Biochemist: This site on a winged helix-turn-helix domain-containing protein from Brachyspira mixes aromatic rings with lysines and arginines. How does a minibinder cover the rings while accommodating so much positive charge?

The target sequence: MALLKYRDYDKYVLKFFYEINKPAHRKDTYKKLKEYTNTTEEDFNLITKNGYNKFNSRIHWSLVVLKKAQLIENIDKGIYQITDFGKKFYEENPNFDFKTLKEKTPYLENSKNNSDDDDIEEIEDENRNEIEKSIEEYYESVEKDILDRLQYMGDTMSIRALNLKIYV

The starting binder: DEIEEMREELEDDIDILVEDAKDVVDLDEEQARNLYRALIRILDKGIKENSEEEVMDELMDKYFQVLDDLQ

The predicted pose of the binder on its target:
């Protein structure tokens, strides 16, 4: 059987943390997830062109998704556990898909989105706007200085031309 | 179109990957920005020619490469 797609592993990863009900290192998930998904030894060992394990990549993407959804949490580097919310979610939706995850968890609220409605997006946009304002103010200052210099040169040349005409 | 929707979805996921990297290894803000830029470049290069699954494989390859480099 071929590897499942990215995001299709989410329910199996949450099942793992639900059943173990204690902290586990991310690397401890792989064998059990192979069992849950009936993944052949051949598929379990598939690698990318760059030598990284395809199965492990899909599991880790799911860890990240589940963490963003607040269904699991880090308690140390690379060590995760199920949250109380994650337990309730799994019990109510044991066969959830990505659509259900997006609808019933704060995943979308915790994501960067196009409407700029989270605090992180607003802060970045505000910082970018401040930088753009500073650049615009600098260029406006330079433009004004150039214009003032050109007007001064025009006035000075008129005075010198008049003076030459008088002496001549 | 469907490519632009996929790009927006994966860009959001890239932000999550970068934030998770800070929880897996000691990643400072400059390293996080460099990882983000590298992942976005991979996304933009790959999305026109490759399937979503292939792009995600390349994103995860880069993610794990950075984690391995920092140990």
């Amino acid at each position: 059987m071929a590897l499942l797609k990215y995001r299709d592993y989410d329910k199996y990863v949450l099942k793992f943390f639900y059943e173990i009900n204690k902290p586990a290192h991310r690397k401890d998930t792989y064998k059990k997830l192979k069992e849950y998904t009936n993944t052949t030894e051949e598929d379990f060992n598939l690698i990318t062109k760059n030598g990284y394990n395809k199965f492990n990549s899909r599991i880790h993407w799911s860890l990240v998704v589940l963490k963003k959804a607040q269904l699991i949490e880090n308690i140390d580097k690379g060590i995760y556990q199920i949250t109380d919310f994650g337990k309730k979610f799994y019990e109510e939706n044991p066969n959830f898909d990505f659509k259900t995850l997006k609808e019933k968890t704060p995943y979308l609220e915790n994501s960067k989105n196009n409407s700029d409605d989270d605090d992180i997006e607003e802060i970045e946009d505000e910082n970018r706007n401040e930088i753009e304002k500073s650049i615009e103010e600098y260029y406006e200052s330079v433009e004004k200085d150039i214009l003032d210099r050109l007007q001064y040169m025009g006035d000075t040349m008129s005075i010198r031309a008049l003076n030459l005409k008088i002496y001549v | 179109d469907e490519i632009e929707e996929m790009r927006e979805e994966l860009e959001d996921d890239i932000d999550i990957l970068v934030e998770d990297a800070k929880d897996v290894v000691d990643l400072d803000e400059e390293q996080a920005r460099n990882l983000y830029r590298a992942l976005i470049r991979i996304l933009d290069k790959g999305i026109k020619e490759n399937s979503e699954e292939e792009v995600m494989d390349e994103l995860m390859d880069k993610y794990f490469q950075v984690l391995d480099d920092l140990q």

Structural biologist: It starts with its first and third helices around the target's Trp61, and acidic side chains facing the basic ones. All structures here are predicted, and every change in binding is a computational model's assessment, not a measurement.

Biochemist: The first trial changes the binder's leucine 17 to phenylalanine, tyrosine 36 to histidine and methionine 56 to tryptophan. What happens?

Structural biologist: Predicted binding is greatly reduced. Leu17 and Met56 originally touch the target's Trp61, so larger rings may crowd it, but the variant has no reliable placement to confirm that.

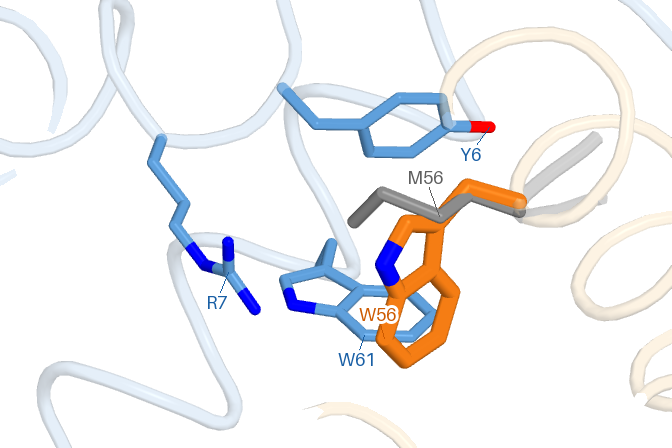
Methionine 56 to tryptophan near target Tyr6, Arg7 and Trp61, with the old side chain gray, the new orange and target residues blue. Here and below, any dashes link polar atoms that lie close in one sampled model; a bond that most other predictions lack is treated as absent in the text.

Biochemist: What about aspartate 20 to glutamine, aspartate 57 to glutamate and phenylalanine 64 to valine?

Structural biologist: That comes out far behind in the prediction, again without a trustworthy pose. The original aspartates pair with the target's Lys67, Lys54 and Arg58, and Phe64 rests against its Tyr52. Changing charge, reach and bulk together may disrupt all these contacts.

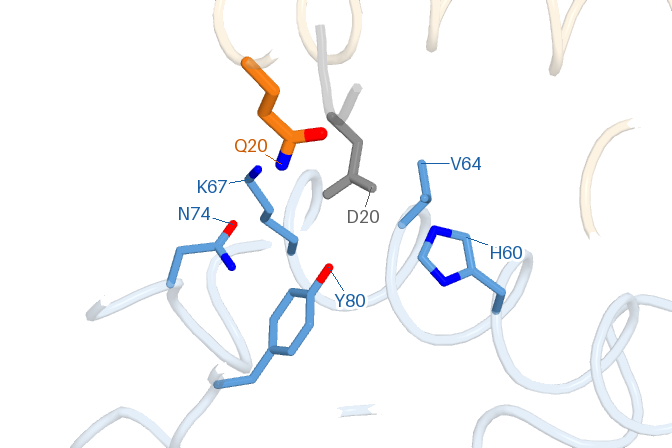
Aspartate 20 to glutamine near target His60, Lys67 and Tyr80.

Biochemist: And aspartate 15 to lysine?

Structural biologist: Predicted binding is reduced. Asp15 only grazes the target's Lys112, and lysine finds no lasting partner. The binder shifts, losing Asp20's hydrogen bond to target His60. Positive charge may be unwelcome here.

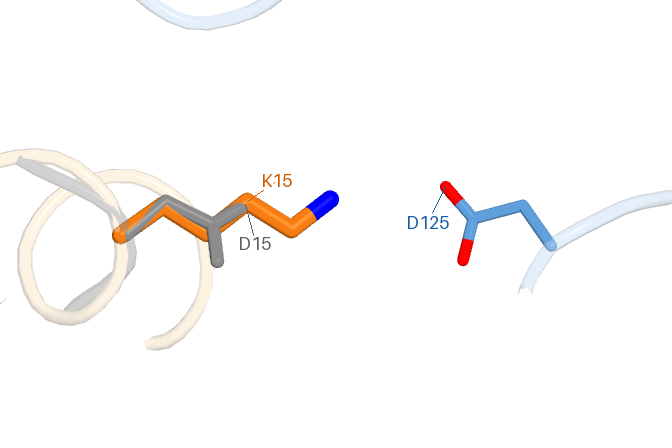
Aspartate 15 to lysine near target Asp125.

Biochemist: What does the binder's asparagine 50 to lysine do?

Structural biologist: It comes out ahead in the prediction and becomes the current lead. The pose shifts, but neither version of this loop residue holds a target contact, so the contacts leave the gain unexplained.

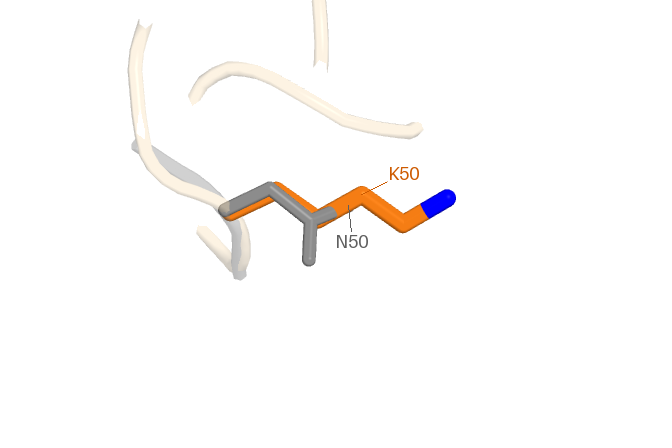
Asparagine 50 to lysine, with no target residue close enough to draw.

Biochemist: Next, glutamate 5 to lysine, glutamate 8 to arginine and valine 24 to glutamine?

Structural biologist: Predicted binding is reduced. Positions 5 and 8 stay free of the target. Position 24 leaves the target's Arg26 and Gly78 for its His60 and Tyr80, while binder Leu10 loses target Trp61. No single replacement can be blamed from this trial.

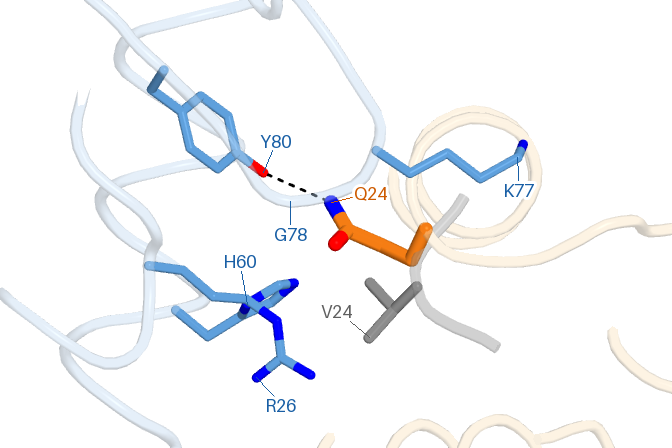
Valine 24 to glutamine near target Arg26, His60 and Tyr80.

Biochemist: How about glutamate 29 to glutamine, leucine 59 to valine and aspartate 69 to glutamate?

Structural biologist: These fall far behind in the prediction. Val59 still touches the target's Trp61, and the other two have no stable partners. Binder Asp20 loses target His60 and Val64, perhaps because the smaller valine changes how the helices sit.

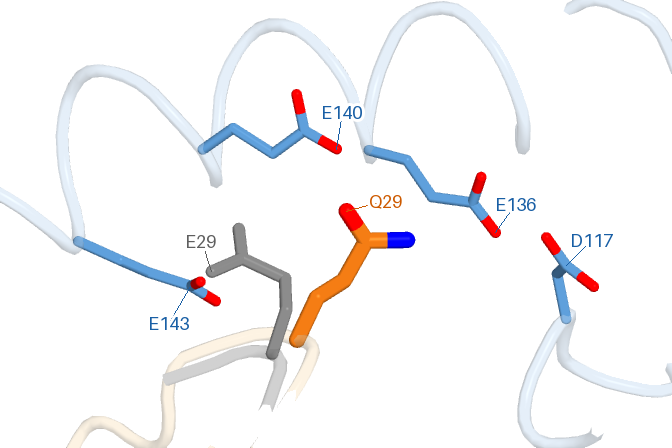
Glutamate 29 to glutamine near target Glu136, Glu140 and Glu143.

Biochemist: Glutamate 29 to serine, arginine 33 to asparagine and aspartate 61 to isoleucine?

Structural biologist: Predicted binding drops sharply. Only position 61 touches the target, at the loop bearing Thr48, Asn50 and Tyr52. Isoleucine keeps the packing but cannot make aspartate's hydrogen bonds to the threonine and asparagine, a plausible cause.

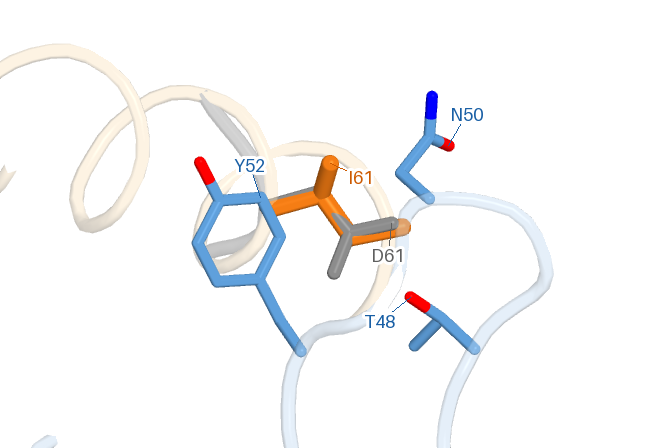
Aspartate 61 to isoleucine near target Thr48, Asn50 and Tyr52.

Biochemist: And arginine 33 to isoleucine, arginine 41 to alanine and methionine 56 to tyrosine?

Structural biologist: The prediction puts them behind. Neither arginine has a target partner to lose. Tyr56 keeps methionine's contacts with target Tyr6 and Trp61 and hydrogen-bonds to target Arg7, but binder Leu10 comes away from Trp61. A rigid ring may fit less well than a flexible chain.

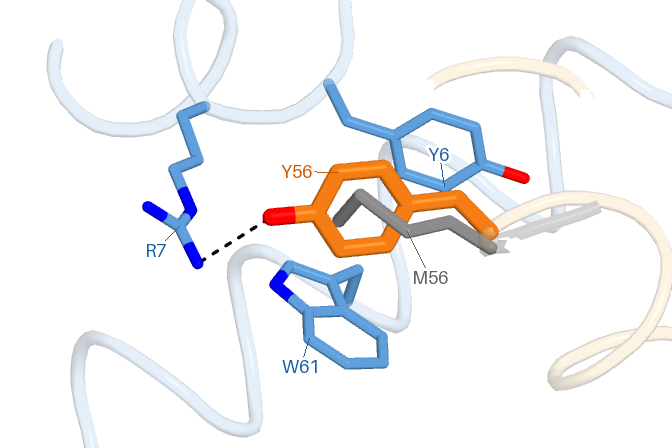
Methionine 56 to tyrosine near target Tyr6, Arg7 and Trp61.

Biochemist: What does valine 24 to glutamine do alone?

Structural biologist: It reduces predicted binding. Glutamine again trades the target's Arg26 and Gly78 for His60 and a hydrogen bond to Tyr80, and binder Asp57 loses target Thr48. In this pose, the new bond apparently does not repay the lost packing.

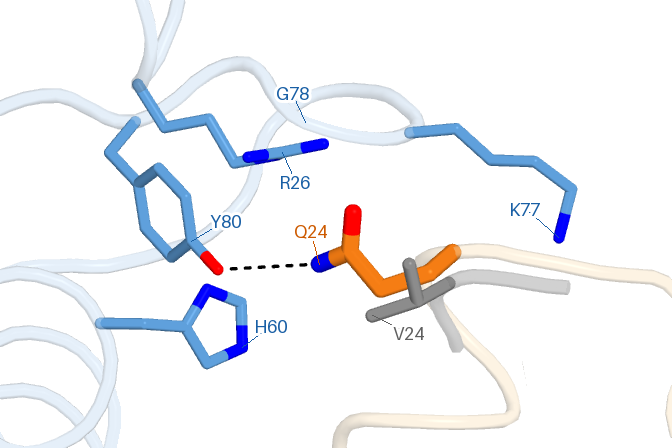
Valine 24 to glutamine near target Arg26, Gly78 and Tyr80.

Biochemist: Then glutamate 8 to arginine, glutamate 52 to tyrosine and phenylalanine 64 to histidine?

Structural biologist: Predicted binding is improved, and all three enter the current lead. Binder Tyr52 hydrogen-bonds to target Arg7 in place of a salt bridge, His64 keeps only the contact with target Tyr52, and binder Arg8 has no partner. The shifted pose brings Asp12 to the target's Lys68 and Ser111, which may help, but the credit cannot be divided.

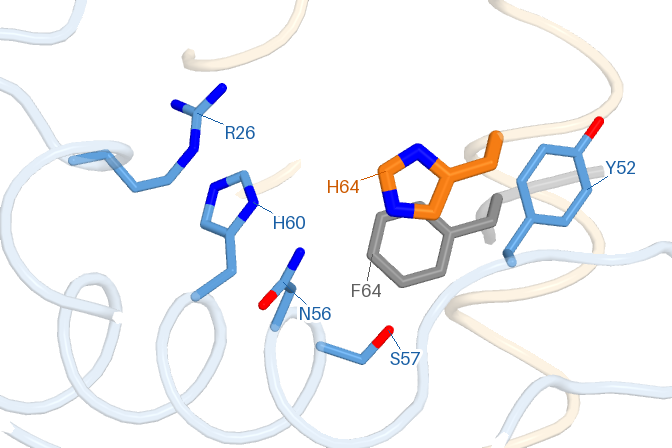
Phenylalanine 64 to histidine near target Tyr52, Ser57 and His60.

Biochemist: What about the binder's arginine 7 to tyrosine, asparagine 34 to arginine and glutamate 53 to aspartate?

Structural biologist: They come out far behind in the prediction. Positions 7 and 34 make no lasting target contact. Asp53 stays against the target's Lys5 and Tyr6 but loses glutamate's salt bridge to Arg58, probably because it is shorter.

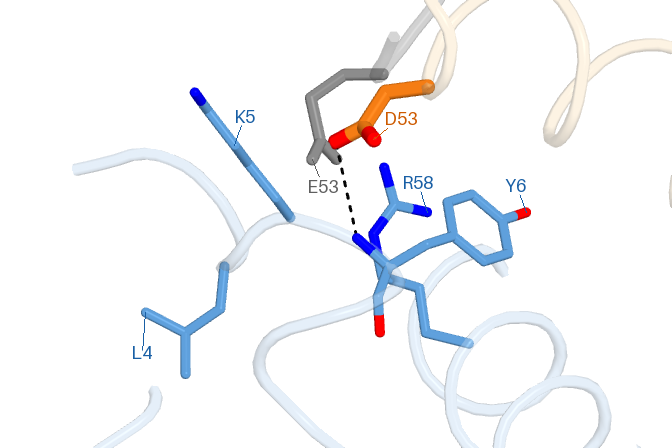
Glutamate 53 to aspartate near target Lys5, Tyr6 and Arg58.

Biochemist: Aspartate 12 to asparagine, valine 24 to glutamine and arginine 37 to asparagine?

Structural biologist: This set comes out ahead in the prediction and becomes the current lead, in a different pose. Asn12 keeps the hydrogen bond to target Ser111 but gives up the Lys68 salt bridge, and position 37 remains unpartnered. Where valine only brushes target Arg26, Gln24 hydrogen-bonds to target Asn74. Its value may therefore depend on the pose and accompanying replacements.

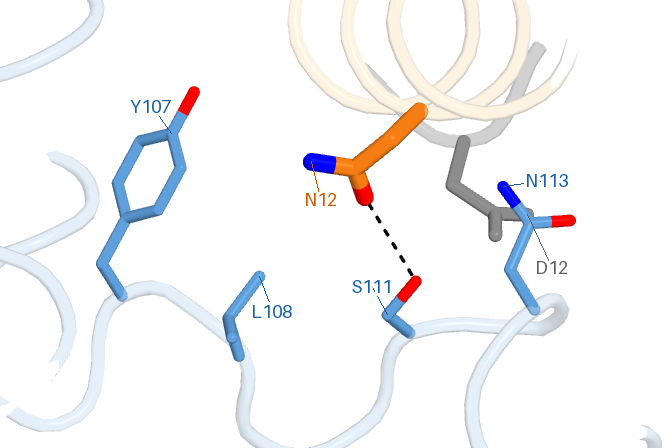
Aspartate 12 to asparagine near target Tyr107, Ser111 and Asn113.

Biochemist: How do aspartate 13 to asparagine, tyrosine 52 to glutamate and methionine 60 to phenylalanine fare?

Structural biologist: Predicted binding is reduced. Asn13 and Phe60 keep their predecessors' partners, including target Trp61, and Glu52 swaps packing on target Arg7 for a salt bridge. However, Gln24 loses target Asn74 and Asp61 loses target Tyr52. The bulkier Phe60 may be nudging the binder aside.

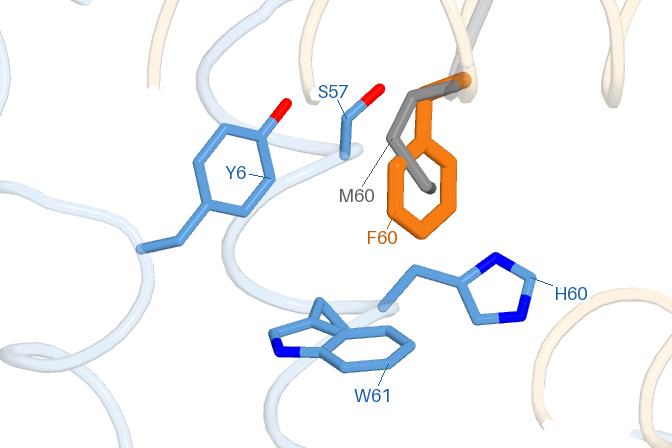
Methionine 60 to phenylalanine near target Tyr6, His60 and Trp61.

Biochemist: And glutamate 54 to aspartate?

Structural biologist: Predicted binding is essentially unchanged, so the current lead stays. Both side chains are acidic, and neither engages the target.

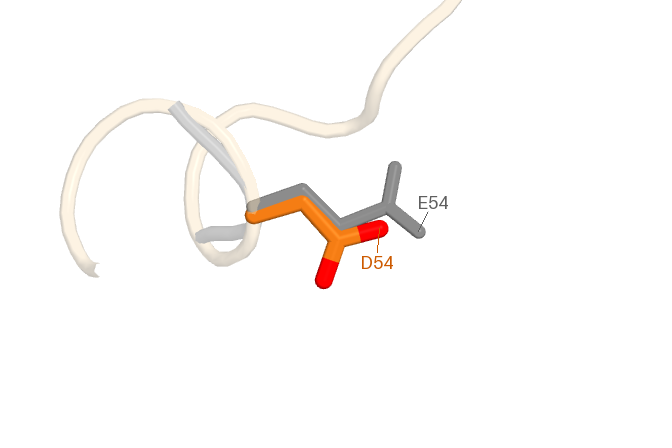
Glutamate 54 to aspartate, with no target residue close enough to draw.

Biochemist: Aspartate 1 to serine, aspartate 20 to tyrosine and glutamine 65 to lysine?

Structural biologist: They come out about level in the prediction and are not kept. Tyr20 trades the salt bridge with target Lys67 for broader packing and hydrogen bonds to target His60 and Tyr80. Lys65 loses most of glutamine's contact with target Tyr52, and position 1 remains free. Gains and losses may cancel.

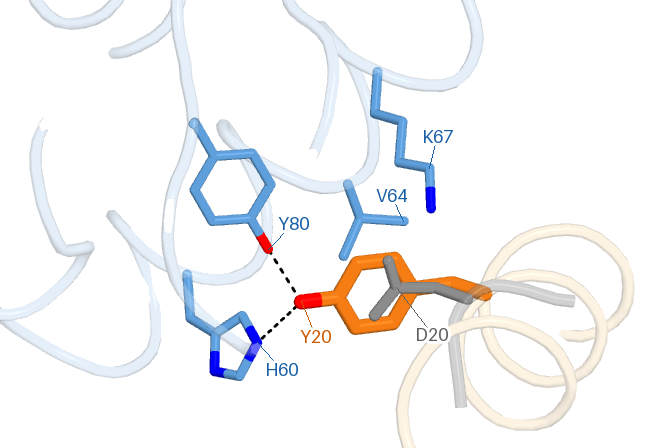
Aspartate 20 to tyrosine near target His60, Lys67 and Tyr80.

Biochemist: What of glutamate 11 to arginine, glutamate 53 to glutamine and aspartate 61 to proline?

Structural biologist: Predicted binding is greatly reduced. Arg11 reaches the target's Glu132 but also approaches its like-charged Arg128. Gln53 keeps its packing but has no charge. Pro61 loses the hydrogen bonds to target Thr48 and Asn50, and may distort the third helix. Any of these could contribute.

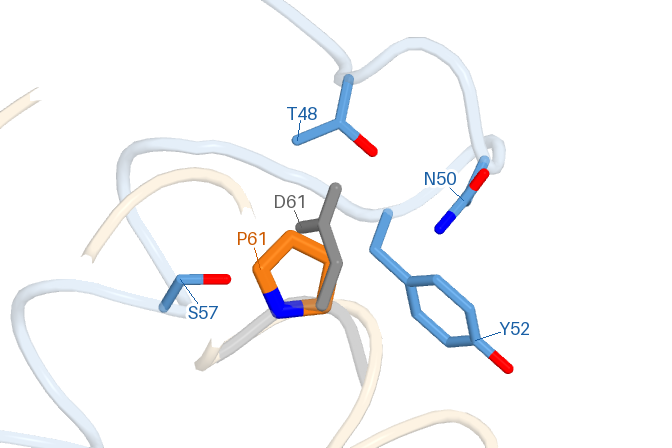
Aspartate 61 to proline near target Thr48, Asn50 and Tyr52.

Biochemist: And glutamate 53 to leucine alone?

Structural biologist: It falls far behind in the prediction, despite contacts gained elsewhere. Glutamate lies against the target's Lys5 and Tyr6, leucine against its Tyr6 and Arg58. Taken with the aspartate and glutamine variants, this suggests that the basic patch favors both negative charge and reach.

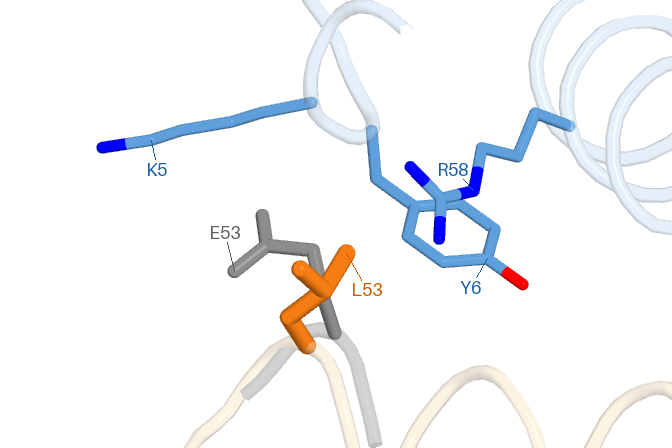
Glutamate 53 to leucine near target Lys5, Tyr6 and Arg58.

Biochemist: Glutamate 11 to aspartate, aspartate 13 to serine and glutamine 24 to arginine?

Structural biologist: Predicted binding falls steeply. Asp11 has no partner, and Ser13 still touches target Trp61. Arg24 exchanges target Asn74 for Tyr80 and sits near target Arg26, where repulsion is plausible. Binder Asp20 also loses its salt bridge to target Lys67.

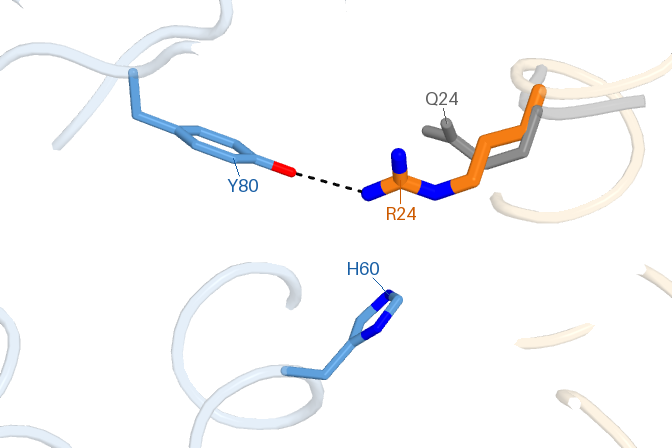
Glutamine 24 to arginine near target His60 and Tyr80.

Biochemist: Which design is best overall?

Structural biologist: The current lead, far ahead of the start in predicted binding and with a confidently modelled interface. It carries Arg8, Asn12, Gln24, Asn37, Lys50, Tyr52 and His64.

Its sequence: DEIEEMRRELENDIDILVEDAKDQVDLDEEQARNLYNALIRILDKGIKEKSYEEVMDELMDKYHQVLDDLQ

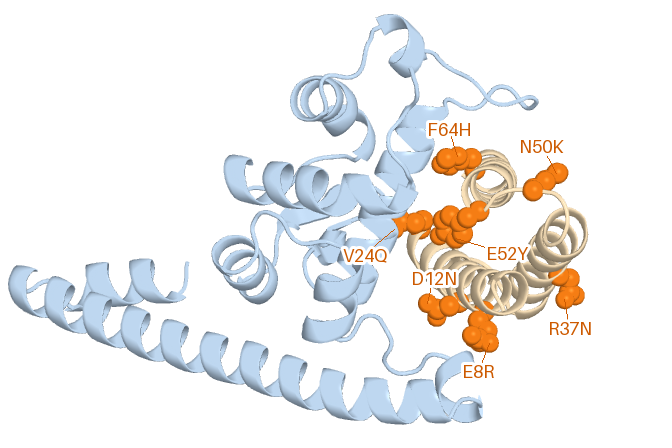
The final complex, with the target pale blue, the binder pale orange and side chains that differ from the start as orange spheres.

Biochemist: So what does this target want from a binder?

Structural biologist: The predictions favor aliphatic side chains around the target's Trp61: binder Ile16, Leu17, Met56 and Met60. Around them, they favor acids, with binder Glu9, Glu19, Asp23, Asp26 and Asp57 meeting target Arg7, Lys68, Lys67, Lys77 and Arg58, respectively. Binder Asp20 also pairs with Lys67, though tyrosine appears tolerable there.

Glutamate at binder position 53 has the most direct support, and Asp61 suits the target's Thr48 and Asn50. Polar side chains complete the interface, with binder Asn12 at target Ser111, Gln24 at Asn74 in this pose, and Tyr63 and His64 at His60.

The predictions argue against leucine at binder position 53 and lysine at 15. More tentatively, since those replacements come in groups, they discourage rings at 17, 56 and 60, arginine at 24, and side chains at 61 that cannot hydrogen-bond.